Engineer: The target is cell shape determination protein CcmA from Bacillaceae.

Target sequence: MQIISGNKKEDLLIEKDALVIGSVEGDIKVLSGAKLHLTAKLIGNLHLSRHSIVSIQNNIIGNIYDSGATIEIVSGELHGEIIR

Starting minibinder sequence: GEVPIFKLSKSALRILAKKLFKHAKEGEDTTLDYDGKEYPVTSKIKKNTVELFAGNITFIYEIEN

Here is the predicted structure of the unmutated complex.
Amino acid sequence: MQIISGNKKEDLLIEKDALVIGSVEGDIKVLSGAKLHLTAKLIGNLHLSRHSIVSIQNNIIGNIYDSGATIEIVSGELHGEIIR
Amino acid sequence: GEVPIFKLSKSALRILAKKLFKHAKEGEDTTLDYDGKEYPVTSKIKKNTVELFAGNITFIYEIEN
């Protein structure tokens, strides 16, 4: 498992089970078969590959590009669109 | 060292604690990516706080109020 903490100003690539804490200013890409718990605020887009899983627990200012993922919004708001 | 502090919702802190406990029970490594560096960590799980120890750095995750 990977824990990513801090105020990131870069794009993130999620290849395996990860927990992201803090804030991200950039895009996040979640690869097929990866699970992401996104507790950080995201200013940017979320790119979800087929068979990925994301649990969202903070605000997203940007779009979600969904290529066949499982999306659970536990808390927070999406300020953008889910594009399929 | 540094003592970075992160505020989490109650549910997010529970997820962190649950995953740390599960991976420790299964003997699986947990790494922390902070400021562009990756650290192997050990943890101390408290009621409303999780502490991660990465060398001389202590990361504190506590409930947001």

Analyst: Every structure and outcome here is a computed prediction, not a measurement.

Engineer: In the binder's first strand, Phe6 rests against target Ser5, Gly6, Ile21 and Gly22, while loop residue Asp35 grazes target Ser5 and Lys8. Before I order Phe6Asn with Asp35Gln, are they expected to hurt binding?

Analyst: Yes, predicted binding suffers, so the starting design remains the running best. No reliable pose emerges. Losing the ring beside target Ile21 may matter, but either mutation could be responsible.

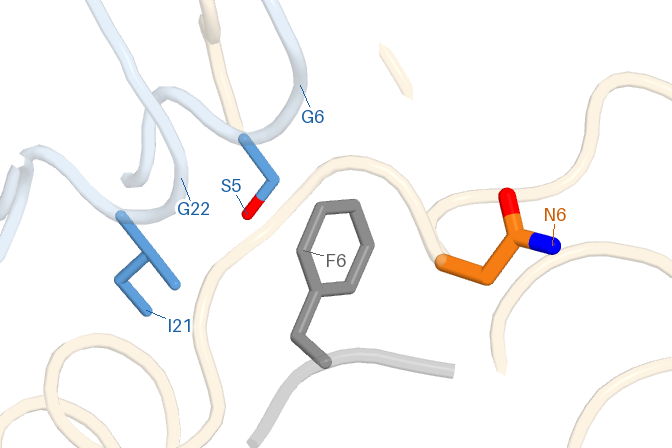
Phe6Asn is overlaid on the earlier pose, with the old side chain gray, the new one orange, and target Ser5, Gly6, Ile21 and Gly22 blue. These views use one predicted model apiece and draw its polar contacts as dashes; the text goes by what most predictions agree on, which may be fewer bonds.

Engineer: Binder Tyr34, in strand 2, lies against target Ser5 and Gly6. In the binder's loops, Asp29 brushes target Met1 and Gly36 brushes target Lys8. Are Asp29Met, Tyr34Ala and Gly36Trp together an improvement?

Analyst: No, a predicted regression, and they are dropped. The new contacts are uncertain. Alanine may leave a gap, or tryptophan may strain a loop that suited glycine.

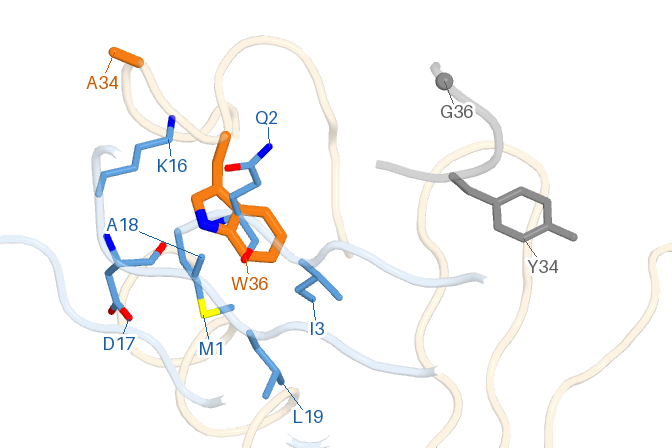
Gly36Trp and Tyr34Ala are overlaid on the earlier pose, with target residues including Met1, Ile3, Asp17 and Leu19.

Engineer: His23, in the binder's first helix, touches target Met1. Any computed binding penalty from His23Tyr?

Analyst: None; it's a predicted bonus, and this becomes the running best. Tyr23 keeps the contact with target Met1 and also reaches target Asp17, forming a hydrogen bond. Binder Leu20 now meets that methionine too. The longer side chain probably helps by bringing a hydroxyl to the carboxylate while its ring covers the methionine.

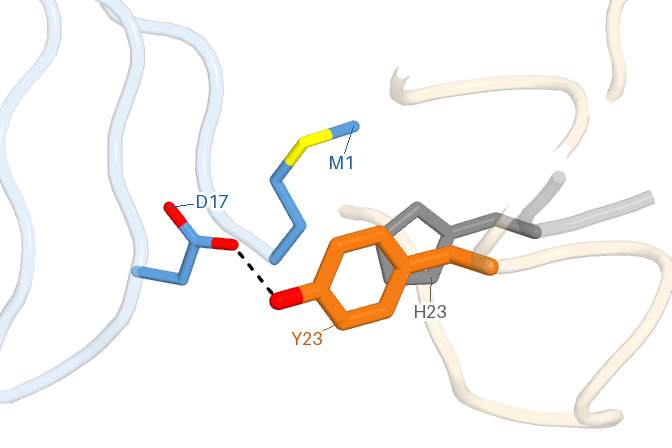
His23Tyr is shown with target Met1 and Asp17.

Engineer: In the running best, binder Phe6 sits against target Ser5. Predict the consequence of Phe6Thr for target engagement.

Analyst: Much weaker engagement is expected, so Phe6 stays. The variant has no dependable placement. The Ser5 contact hardly explains so large a drop; perhaps a small polar residue cannot fill the space that supports this edge of the binder.

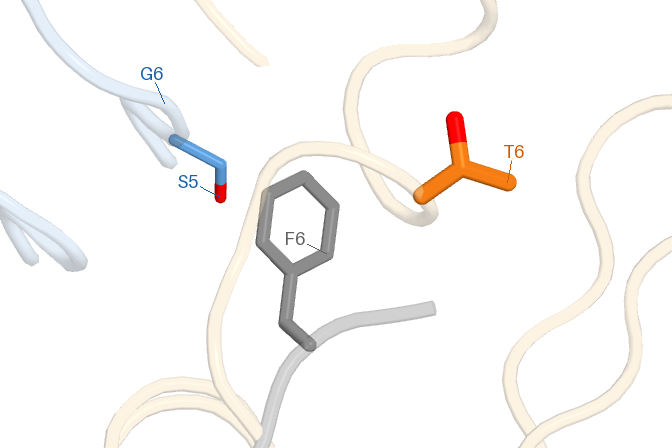
Phe6Thr is overlaid on the earlier pose beside target Ser5 and Gly6.

Engineer: Binder Phe6 still meets target Ser5, and Tyr23 engages target Met1 and Asp17. Is Phe6Leu with Tyr23Val worth synthesizing, judging by predicted affinity?

Analyst: No, it is predicted to bind worse, and neither mutation is kept. Its pose is unresolved. Valine cannot supply tyrosine's hydrogen bond, a plausible cost, though the leucine may contribute.

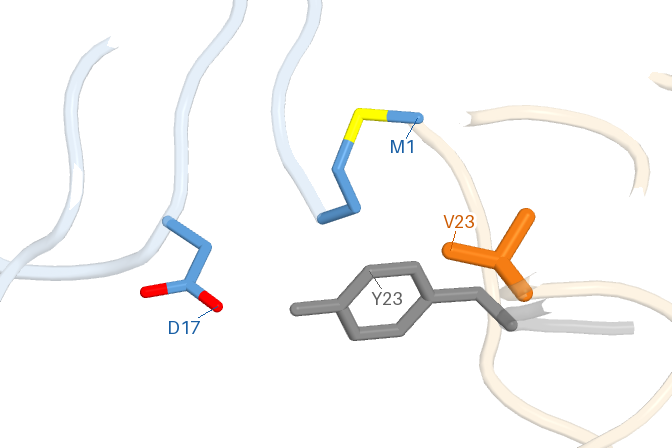
Tyr23Val is shown with target Met1 and Asp17.

Engineer: Binder Leu8, in strand 1, contacts target Ile21, and Leu20, in the helix, contacts target Met1. Before Leu8Glu with Leu20Glu goes on the order sheet, does it hurt?

Analyst: Yes, modelled binding suffers, so both leucines stay. There is no trustworthy pose, but burying carboxylates against nonpolar side chains would likely be costly.

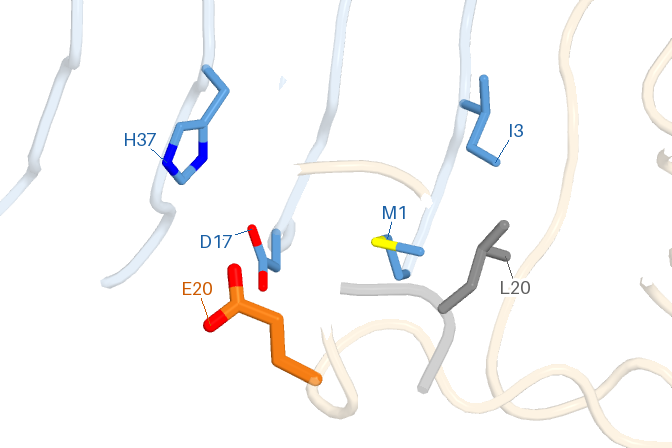
Leu20Glu is overlaid on the earlier pose near target Met1, Ile3, Asp17 and His37.

Engineer: Neither Lys47, in a binder loop, nor Ala54, in strand 5, keeps contact with the target. Does Lys47Arg with Ala54Ser improve modelled binding?

Analyst: Yes, a predicted improvement, and both join the running best. Neither new residue consistently touches the target, so the contacts don't explain the gain.

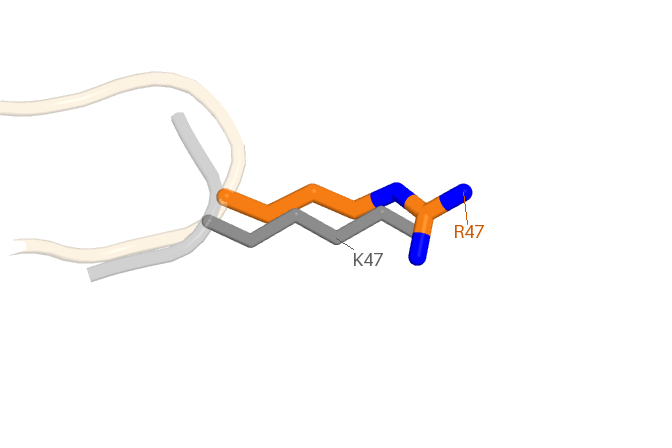
Lys47Arg is shown with no target residue close enough to draw.

Engineer: On the binder's helix, Ile15 touches target His37 and Gln57. Lys19 lies against target Met1 and His37 and forms a salt bridge with target Asp17. Any penalty from Ile15Val with Lys19Leu?

Analyst: None; computed binding improves, and both carry forward. Val15 meets target Thr39, while binder Leu19 nestles against the target's Met1, Leu19 and His37. The salt bridge goes, as do the contacts of binder Phe6, Ala12 and Leu16 with target Ser5, Thr39 and Ile3, respectively. Leucine may suit this largely nonpolar patch better than lysine, although its share cannot be separated from valine's.

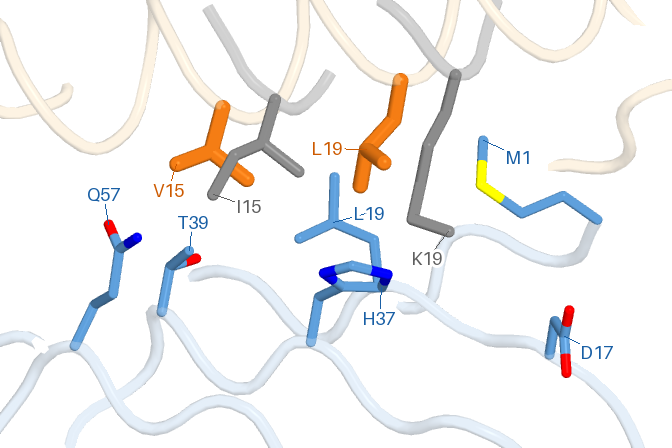
Lys19Leu and Ile15Val are shown with target Met1, Asp17, Leu19, His37, Thr39 and Gln57.

Engineer: In binder strand 2, Asp33 makes backbone hydrogen bonds with target Ile3 and Ser5, touches target Ile4 and forms a salt bridge with target Lys8. Binder Tyr34 now only skims Ser5. What do you predict for Asp33Ser with Tyr34Leu?

Analyst: Stronger engagement is predicted, making this the running best. Ser33 loses the salt bridge but retains the backbone bonds and the Ile4 contact, and Leu34 settles against target Ser5. Binder Leu16 regains target Ile3, and binder Glu38 hydrogen-bonds to target Gln2. The pair may let the neighboring strands fit together better.

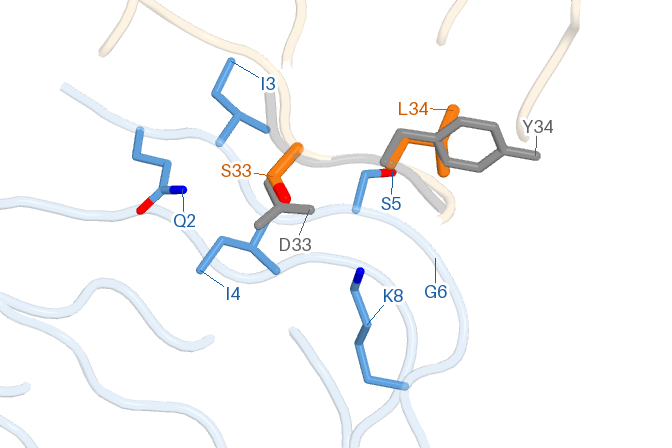
Asp33Ser and Tyr34Leu are shown with target Gln2 through Gly6 and Lys8.

Engineer: Binder Tyr23 engages target Met1 and Asp17, while Ser33 runs alongside target Ile3 to Ser5. Is the double reversion, Tyr23His with Ser33Asp, worth synthesizing?

Analyst: No, it is expected to bind worse, and the running best stands. The salt bridge to target Lys8 returns, but His23 touches only target Met1, and binder Glu38 loses its hydrogen bond. Losing target Asp17 is a likely cost, consistent with the earlier gain from His23Tyr alone.

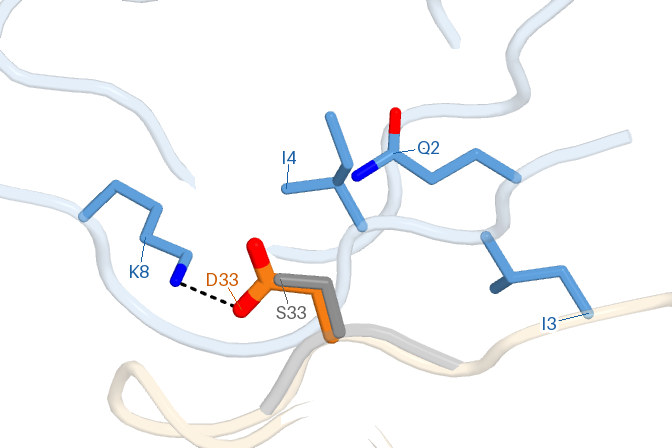
Ser33Asp is shown with target Gln2, Ile3, Ile4 and Lys8.

Engineer: Binder loop residue Glu28 just grazes target Met1. Before I order Glu28Leu, does it hurt computed binding?

Analyst: No, it's predicted to be essentially neutral, and it isn't kept. Leu28 finds no lasting target contact, so its nonpolar surface probably goes unused.

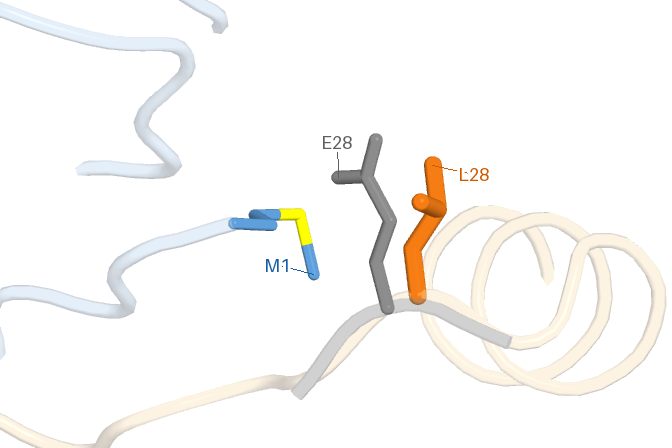
Glu28Leu is shown with target Met1.

Engineer: Binder Leu8 touches target Ile21, while Phe6 now lacks a steady target contact, as does helix residue Lys25. Does combining Phe6Ile, Leu8Ile and Lys25Arg represent an improvement?

Analyst: Yes, a computed improvement, and all three enter the running best. Ile6 brushes target Ser5, Ile8 keeps target Ile21, and Arg25 stays off the interface. Isoleucine favors strands and may steady strand 1 while keeping it hydrophobic, but no mutation is isolated here.

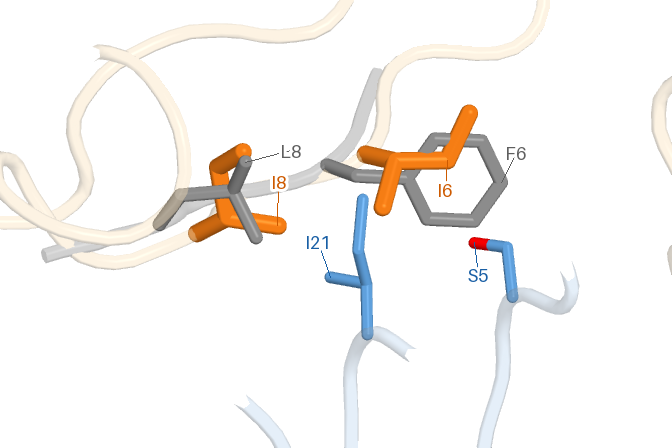
Leu8Ile and Phe6Ile are shown with target Ser5 and Ile21.

Engineer: Lys18 and Ala24, on the binder's helix, make no persistent target contact. Any penalty from Lys18Arg with Ala24Ser?

Analyst: None predicted, and no bonus either, so neither is retained. Arg18 skims target His37 and Gln57, probably too lightly to matter, and Ser24 gains no contact.

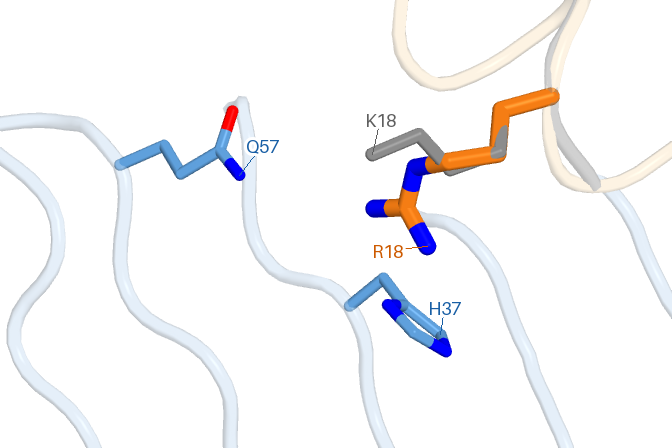
Lys18Arg is shown with target His37 and Gln57.

Engineer: Binder Tyr61, in strand 6, leans on target Ser5 and hydrogen-bonds to it, while Ala24 remains off the interface. Predict the consequence of Ala24Ser with Tyr61Phe.

Analyst: No change in engagement is expected, and the running best stands. Ser24 again finds no partner, Phe61 only grazes target Ser5, and binder Leu16 loses target Ile21. The tyrosine's hydrogen bond appears dispensable, perhaps because water can replace it.

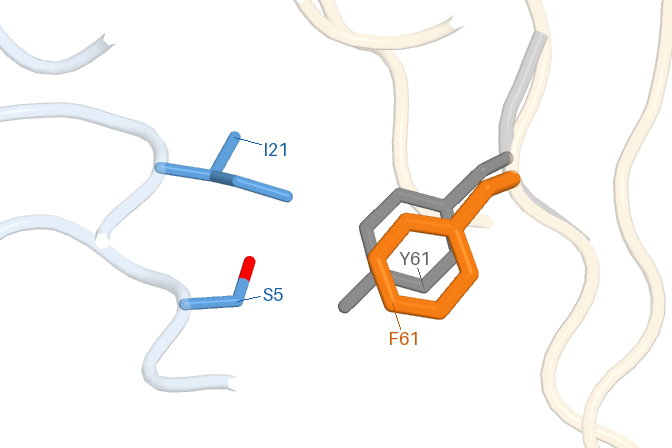
Tyr61Phe is shown with target Ser5 and Ile21.

Engineer: Binder Leu19 contacts the target's Met1, Leu19 and His37. Binder Tyr23 touches target Met1 and bonds to Asp17, and binder Leu34 meets target Ser5. Is a variant with Leu19Lys, Tyr23Arg and Leu34Ser worth synthesizing?

Analyst: No, it is predicted to bind far worse, and it is discarded. No convincing complex emerges. Although positive charges could pair with target Asp17, losing so much nonpolar surface at once likely outweighs that attraction.

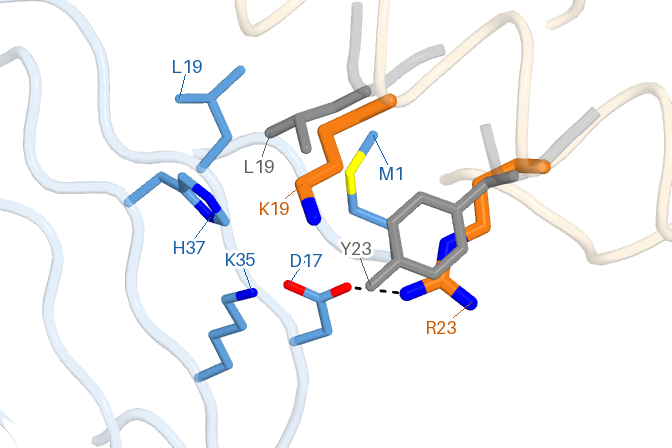
Leu19Lys and Tyr23Arg are shown with target Met1, Asp17, Leu19, Lys35 and His37.

Engineer: On the binder's helix, Leu16 covers target Ile3, Leu19 and Ile21, and Leu19 covers target Met1, Leu19 and His37. Binder Leu32, in strand 2, meets target Ile3. Before I order Leu16Phe, Leu19Phe and Leu32Lys together, do they hurt?

Analyst: Yes, predicted binding suffers badly, and the leucines stay. The binder cannot be placed reliably. The rings may crowd the interface, and lysine may bury a charge beside target Ile3.

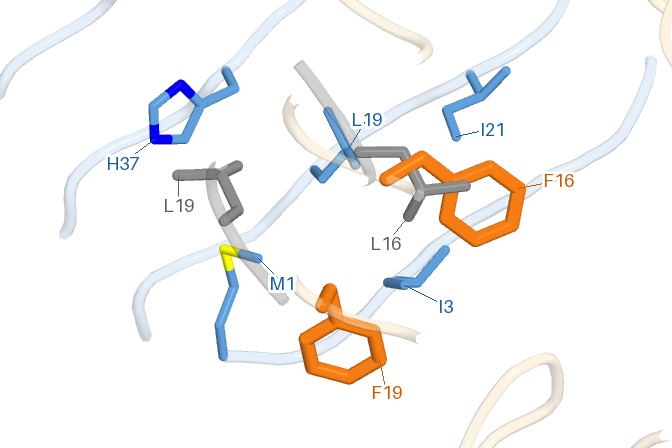
Leu16Phe and Leu19Phe are shown with target Met1, Ile3, Leu19, Ile21 and His37.

Engineer: Which design is best overall?

Analyst: The one carrying Phe6Ile, Leu8Ile, Ile15Val, Lys19Leu, His23Tyr, Lys25Arg, Asp33Ser, Tyr34Leu, Lys47Arg and Ala54Ser. It is predicted to bind far better than the start, with a confidently modelled interface.

Its sequence: GEVPIIKISKSALRVLAKLLFKYAREGEDTTLSLDGKEYPVTSKIKRNTVELFSGNITFIYEIEN

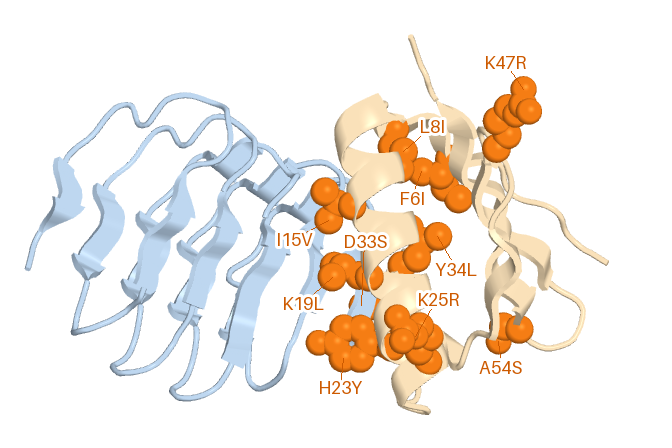
The whole complex is shown with the target pale blue, the binder pale orange, and side chains that differ from the start as orange spheres.

Engineer: What does this target want from a binder?

Analyst: The predictions favor strand pairing beside a hydrophobic patch. Binder Asp29, Thr31 and Ser33 make backbone hydrogen bonds along target Met1, Ile3 and Ser5, while binder Thr30 and Leu32 flank Ile3. Binder Ser33 with Leu34 is preferred to the original pair.

They also favor medium aliphatic side chains at binder positions 8, 15, 16 and 19, covering the target's Met1, Ile3, Leu19, Ile21, His37 and Thr39. Tyrosine at binder position 23, spanning target Met1 and Asp17, is the only gain traced to a single mutation. Position 6 seems to need hydrophobic bulk despite little direct contact.

The designs favored by the predictions avoid small polar residues at binder position 6, and combinations that put charges or extra rings into the nonpolar patch. The salt bridges to target Asp17 and Lys8 appear expendable, so the predictions favor preserving the strand pairing and snug nonpolar packing first.